# Designing a minibinder against a DUF1033 family protein

The surface this binder covers spans loops, short helices and strands of a DUF1033 family protein, mixing aromatic side chains with many acidic ones.

Target: MYEVITIRTEYEGWWLFDDLWDYVTELNRFSTLEETEIYYNEQLNKLRKKFKNELVGKYNIHAFYNNCELIYCEDCDDDIQIFHSLIVFKDKQVITMEL

Starting binder, 94 residues: GKISVLLKDANGKYTMVVIDRKKGFSRVLFGDDVEDPDEVKELARRIFEVVREYFPGIKKKKAIPRIPIEKILEKKELPVVKNLEELREFLKSR

Computed backbone of the complex, before any changes:
């Protein structure tokens, strides 16, 4: 079972905190890697059209943001950046997508 | 009621520990120079174990990576400790 998710978090998605599933904004499931790769690339293109900034980190996870999408962090006494990250799982384990 | 302290490691990386005794939570915040998610999670866990030793019943809030610690330091002067043992000694005096 492959799952392709987008999460909206106060950090880049590659941090993989245990509660990340609480912040899922989009989710699709596939039985094959081929279907998963097709959808994943479509989602990358969609996110690149929607967001001006893109970072790539651990596990080749892509995080997208617009500079103006901020949230106040009371504990920080400052605004922090909101990220939208595309993550792929196989059987609930993160996997690296090469393209 | 709020205690804030900086942990500065041997590589000069800062981690901020916030303890709000009135609201009953603690939180760990990492600076923007952290690199390894597994090390971040492990350090946050170890910090919480130290905090719980001195403040039983305190709840853990989710850690925040990549916060602007340098910007926070421009606004505030915070105590600094160099390791978990110094953190323990700092909390013992509180």
């Amino acid at each position: 079972m492959y799952e392709v998710i987008t999460i909206r978090t106060e950090y880049e998605g590659w941090w993989l905190f245990d509660d990340l599933w609480d912040y899922v904004t989009e989710l699709n499931r596939f039985s094959t890697l081929e279907e998963t790769e097709i959808y994943y690339n479509e989602q990358l293109n969609k996110l690149r059209k929607k967001f001006k900034n893109e970072l790539v980190g651990k596990y080749n996870i892509h995080a997208f943001y617009n500079n103006c999408e901020l949230i106040y962090c009371e504990d920080c006494d400052d605004d922090i950046q909101i990220f939208h990250s595309l993550i792929v799982f196989k059987d609930k384990q993160v996997i690296t997508m090469e393209l | 009621g709020k205690i804030s302290v900086l942990l500065k490691d041997a590589n000069g990386k800062y981690t901020m520990v916030v303890i709000d005794r009135k609201k009953g939570f603690s939180r760990v915040l990492f600076g923007d120079d952290v690199e390894d998610p597994d090390e971040v999670k492990e350090l946050a866990r170890r910090i919480f174990e130290v905090v719980r030793e001195y403040f039983p019943g305190i709840k853990k809030k989710k850690a925040i990576p990549r916060i602007p610690i340098e910007k926070i330091l421009e606004k505030k002067e915070l105590p600094v400790v160099k390791n978990l043992e110094e953190l323990r000694e700092f909390l013992k005096s509180r």

Every structure and effect here comes from computer prediction, with nothing measured. Each candidate adds mutations to the incumbent, the best design so far. Residues belong to the binder unless identified as the target's.

## The binder's strands and loops

Problem: Would I regret ordering F25M with E35L?

Solution: Probably; predicted binding gets worse. Phe25 in strand 3 becomes a flexible methionine, and loop residue Glu35 loses its charge. Neither design docks reliably, so contacts cannot explain the drop.

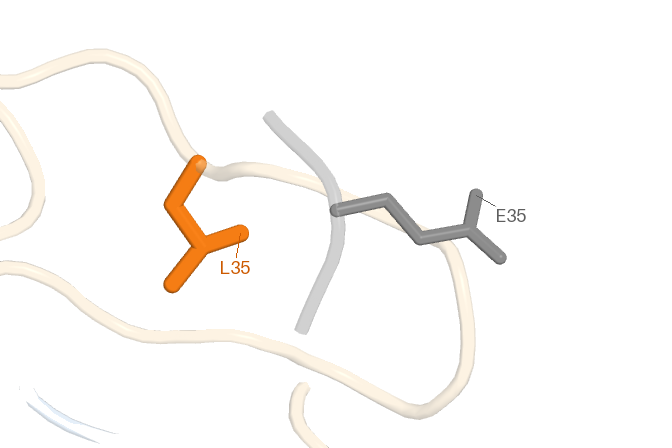
Close-up of E35L, with no target residue near enough to draw; throughout, old side chains are gray, new ones orange and target residues blue. Dashes in these pictures mark polar contacts in a single prediction; the text counts only contacts that most of the models share.

Problem: Does E35L with P65L improve binding?

Solution: No, it is predicted to weaken it. Leucine replaces both the loop glutamate and the rigid proline in strand 4. The binder's placement stays uncertain, leaving the cause unknown.

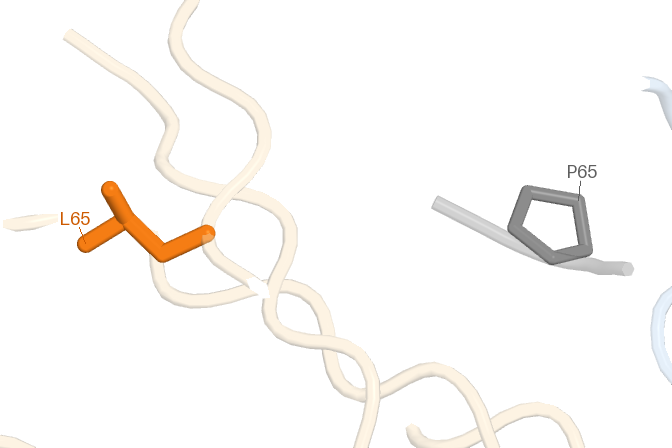
Close-up of P65L, with no target residue in range.

Problem: Suppose P65I and I67V are introduced. What happens?

Solution: Binding is predicted to weaken. Strand 4 gains a branched side chain and the following loop loses a methyl group, but there is still no dependable pose to interpret.

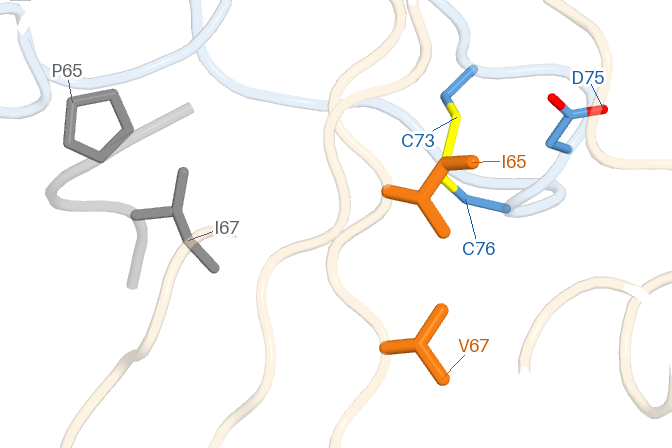
P65I and I67V with target Cys73, Asp75 and Cys76.

## The binder's helices

Problem: What would you expect from K71R with V80I?

Solution: Expect stronger binding. A credible pose emerges, in which Arg71 in helix 2 forms a salt bridge with target Asp78, while loop residue Ile80 makes no lasting contact. Arginine's broad, positive tip suits a carboxylate, though either mutation could be responsible. This candidate becomes the incumbent.

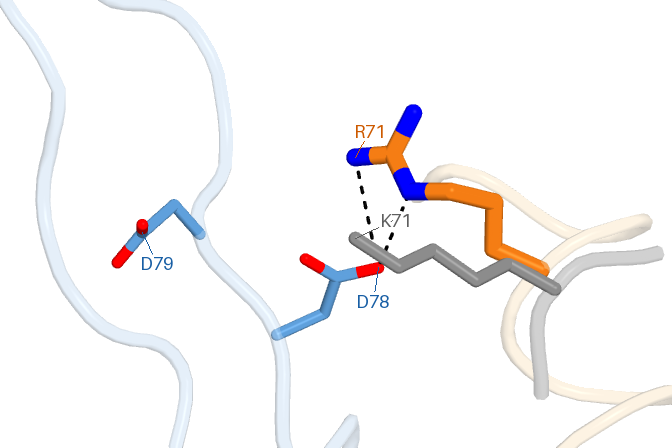
K71R with target Asp78 and Asp79.

Problem: Would I regret ordering P37D with V40I?

Solution: Not really; predicted binding is about unchanged. In helix 1, Pro37 rests against target Trp15 and Lys58, whereas aspartate only grazes that lysine. Ile40 keeps valine's contact with target Trp15 but not Phe17. Lys41 loses its contacts, while Lys62 gains a salt bridge to target Glu10. Gains and losses may cancel, and the incumbent stays.

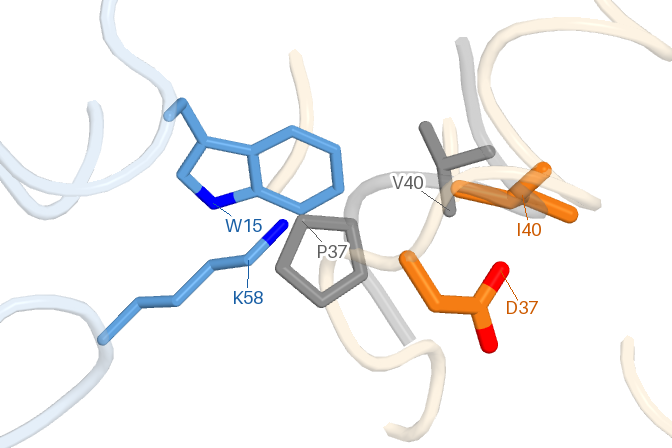
P37D and V40I with target Trp15 and Lys58.

## Around the target's aromatic residues

Problem: Does L29Y with A63L improve binding?

Solution: Yes, by a large predicted margin. In strand 3, Leu29 only brushes target Cys73 and Cys76; tyrosine lies against both and against target Asp75, to which it also hydrogen-bonds. In strand 4, Ala63 skims target Asp19 and Tyr23, whereas leucine reaches target Phe17. Salt bridges also form from Lys2 to target Glu74 and from Lys62 to target Glu10. Both larger side chains plausibly fill empty space, and they enter the incumbent together.

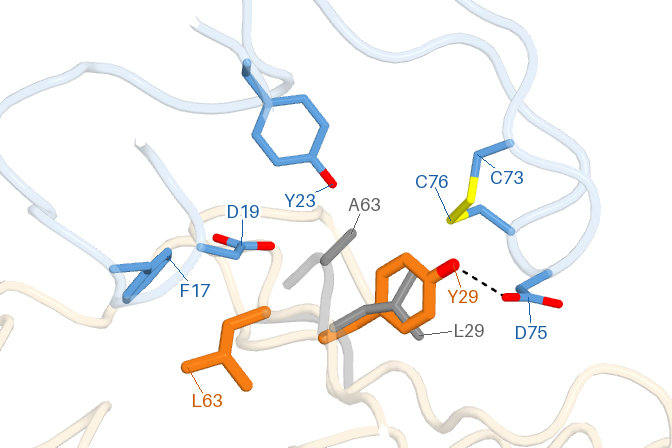
L29Y and A63L with target Phe17, Asp19, Tyr23, Cys73, Asp75 and Cys76.

Problem: Suppose K41R and K75R are introduced. What happens?

Solution: Modelled binding weakens. In helix 1, Arg41 still meets target Phe17, but its hydrogen bond moves from the backbone of target Leu16 to that of Trp15. In helix 2, Arg75 keeps lysine's salt bridge to target Asp78 and adds one to Asp77. Pro37 leaves target Lys58. Charge is preserved, so arginine's bulkier shape may be the difficulty.

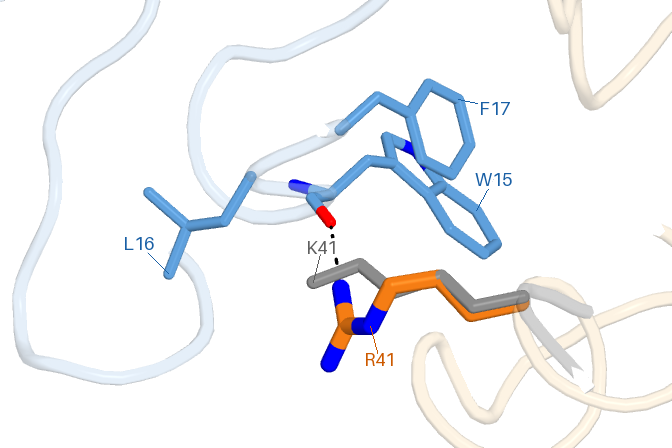
K41R with target Trp15, Leu16 and Phe17.

Problem: What would you expect from V40I with R66Y?

Solution: Expect much weaker binding. Ile40 meets target Trp15 and Phe17, as valine does. Loop residue Tyr66 retains arginine's contact with target Trp15 and adds Glu12, but Pro37, Ile67 and Lys76 each lose a contact. Removing positive charge near an acidic surface is a plausible cost, although V40I is never tested alone.

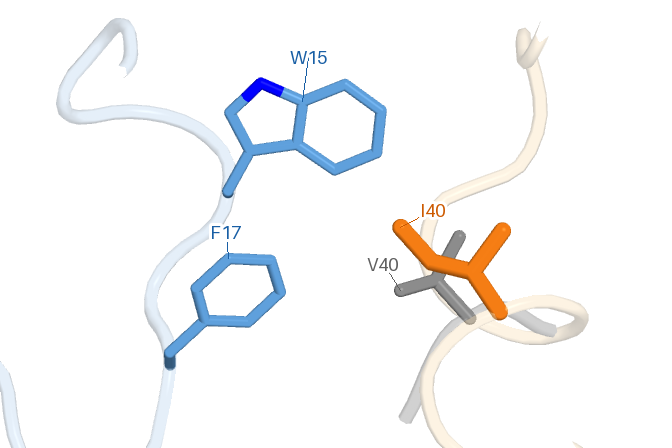
V40I with target Trp15 and Phe17.

Problem: Would I regret ordering E35D with K41L?

Solution: Probably; predicted binding gets far worse. Position 35 hardly reaches target Trp15 with either acid. Leu41 still touches target Phe17 but has no amine to hydrogen-bond to the backbone of target Leu16. Lys76 also loses its backbone bonds to the target. Lysine seems suited to position 41 because it offers both a greasy stem and a polar tip.

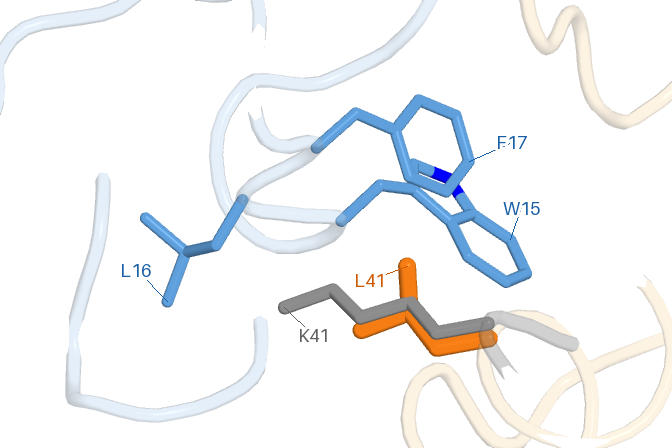
K41L with target Trp15, Leu16 and Phe17.

Problem: Does L63V with P65E improve binding?

Solution: No, the prediction is far worse. Val63 keeps the contact with target Phe17. Pro65, however, nestles among target Tyr11, Trp15 and Phe17, and glutamate abandons them for target Ile80 and the like-charged Glu10. The salt bridges of Lys2 and Lys62 vanish. Repulsion and lost aromatic contact are likely contributors.

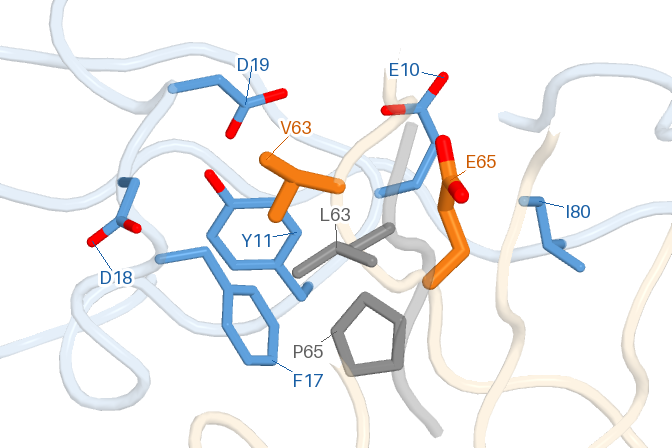
P65E and L63V with target Glu10, Tyr11, Phe17, Asp18, Asp19 and Ile80.

Problem: Suppose L63Y and I64Q are introduced. What happens?

Solution: Predicted binding weakens sharply. Tyr63 still meets target Phe17, and Gln64 sits closer than isoleucine to target Glu10 and Ile80. Yet Arg66 leaves target Trp15 for Glu12, and Ile67 loses target Ile80. A bulkier, more polar strand 4 may unsettle the following loop.

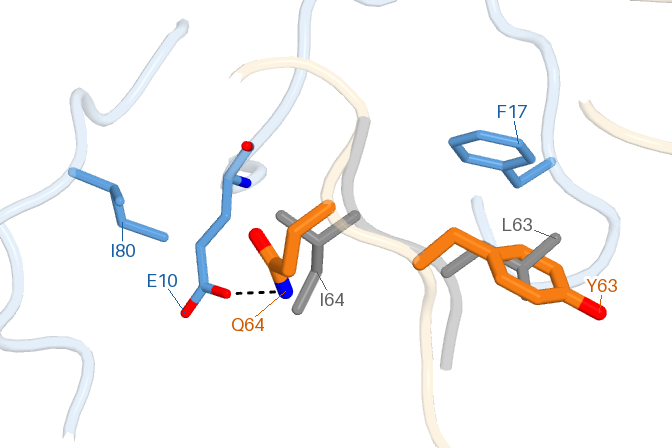
L63Y and I64Q with target Glu10, Phe17 and Ile80.

Problem: What would you expect from V34L with P65M?

Solution: Expect much weaker binding. Loop residue Val34 leans on target Trp15, which leucine scarcely reaches. Met65 keeps proline's aromatic partners and adds a backbone hydrogen bond to target Glu10, but Arg66 and Ile67 again lose target Trp15 and Ile80. Proline's ring may hold this segment in shape, though every replacement comes with another mutation.

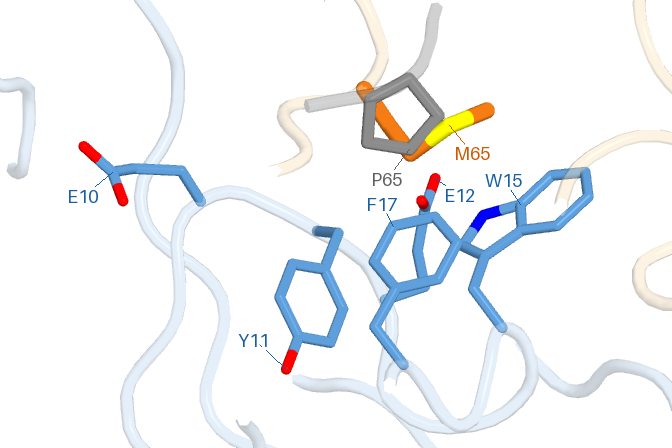
P65M with target Glu10, Tyr11, Glu12, Trp15 and Phe17.

## The target's acidic stretch and the interface rim

Problem: Would I regret ordering K75V with K76E?

Solution: Probably; predicted binding falls steeply. Lys75 hydrogen-bonds to the backbone of target Asp77 and pairs with Asp78, while Lys76, in the next loop, bonds to the backbone of target Glu74 and Asp75. Neither replacement holds a contact, and Lys2 loses its salt bridge. Valine and glutamate cannot donate those side-chain hydrogen bonds, and this acidic stretch probably repels the added negative charge.

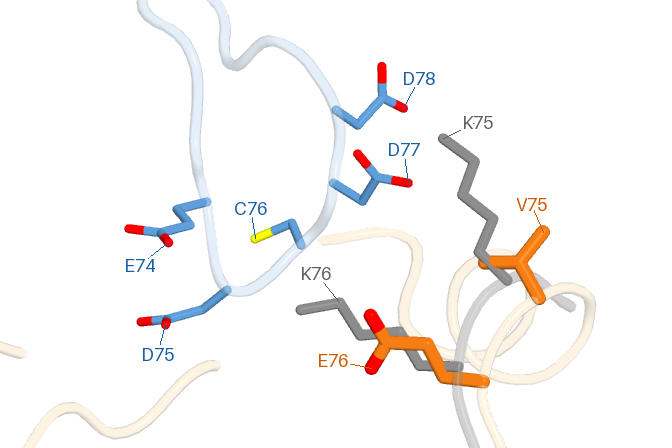
K76E and K75V with target residues Glu74 through Asp78.

Problem: Does V18Y with E35I improve binding?

Solution: No, it is predicted to be far worse. In the incumbent, Val18 in strand 2 sits against target Asp75, and Glu35 grazes target Trp15. The candidate no longer docks reliably. Tyrosine may crowd valine's space, but the contacts cannot show this.

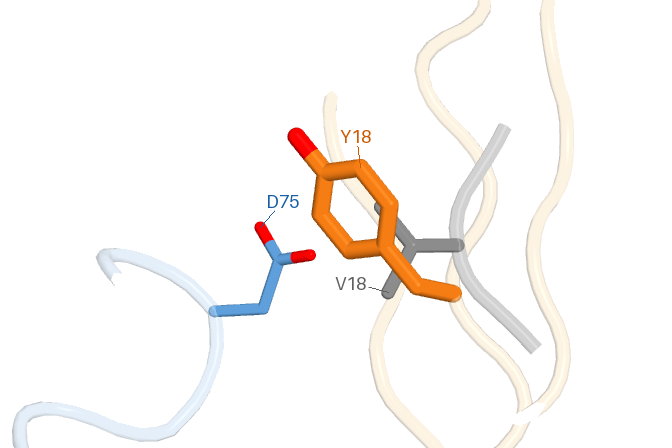
V18Y with target Asp75.

Problem: Suppose D32E and K61P are introduced. What happens?

Solution: Predicted binding improves. Loop position 32 has no persistent contact before or after, and Pro61 gives up lysine's glancing touch on target Asp19. Neighboring Lys60 gains a salt bridge to target Asp18, while Arg27 loses one to target Asp75. Proline may stiffen the loop helpfully, but the contacts leave the gain largely unexplained. This candidate becomes the incumbent.

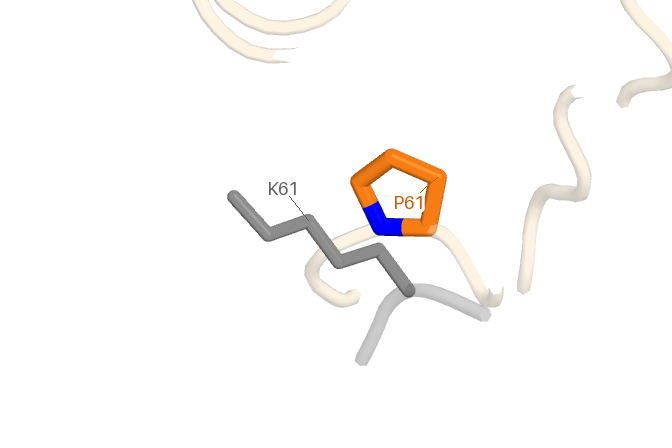
Close-up of K61P, with no target residue in range.

Problem: What would you expect from V18L with Y29F?

Solution: Expect weaker binding. Leu18 still touches target Asp75. Phe29 keeps tyrosine's contacts with target Cys73, Asp75 and Cys76 but, lacking the hydroxyl, loses the hydrogen bond. Lys2, Met16 and Lys41 also lose contacts, while Arg27 and Lys75 gain salt bridges. The hydroxyl probably matters, although extra bulk at 18 could contribute.

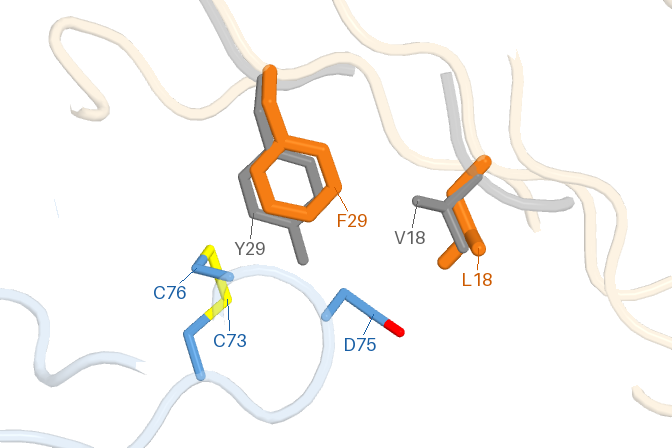
Y29F and V18L with target Cys73, Asp75 and Cys76.

Problem: Would I regret ordering A10E with M16F?

Solution: Not really; predicted binding stays about the same. Loop position 10 remains out of steady contact, and Phe16 in strand 2 lies against target Asp75 as methionine does. Ile64 picks up target Glu10, but the incumbent stays.

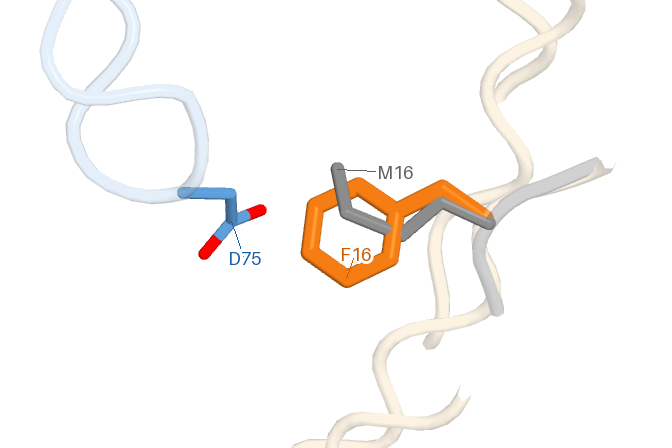
M16F with target Asp75.

## The whole interface

The best design carries L29Y, D32E, K61P, A63L, K71R and V80I. It docks confidently and is predicted to bind far better than the start, although Arg71's earlier salt bridge is not among its final contacts.

Final binder: GKISVLLKDANGKYTMVVIDRKKGFSRVYFGEDVEDPDEVKELARRIFEVVREYFPGIKKPKLIPRIPIERILEKKELPIVKNLEELREFLKSR

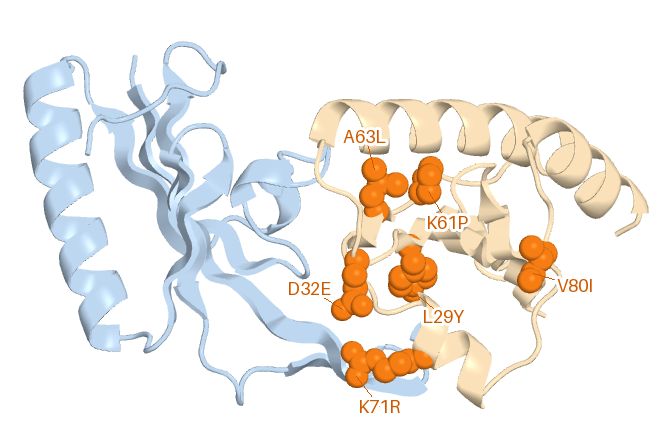
The final complex, with the target pale blue, the binder pale orange and side chains changed from the start as orange spheres.

Because mutations come in pairs, preferences at single positions are inferences. Against target Tyr11, Trp15 and Phe17, the predictions favor a nonpolar surface made of Val34, Pro37, Val40, Leu63 and Pro65. They also favor lysine at 41, bonding to the target's backbone, and arginine at 66 against target Trp15.

Along the target's stretch from Cys73 to Asp78, they favor tyrosine at 29 for both ring and hydroxyl, compact valine at 18, and lysines at 2, 75 and 76. Position 16 appears to accept methionine or phenylalanine. Lys60 and Lys62 complement target Asp18 and Glu10.

The predictions argue against placing acids beside the target's acids, replacing Pro65, enlarging Val18, or removing the lysines that bond to the target's backbone, and they give no reason to assume arginine can stand in for lysine.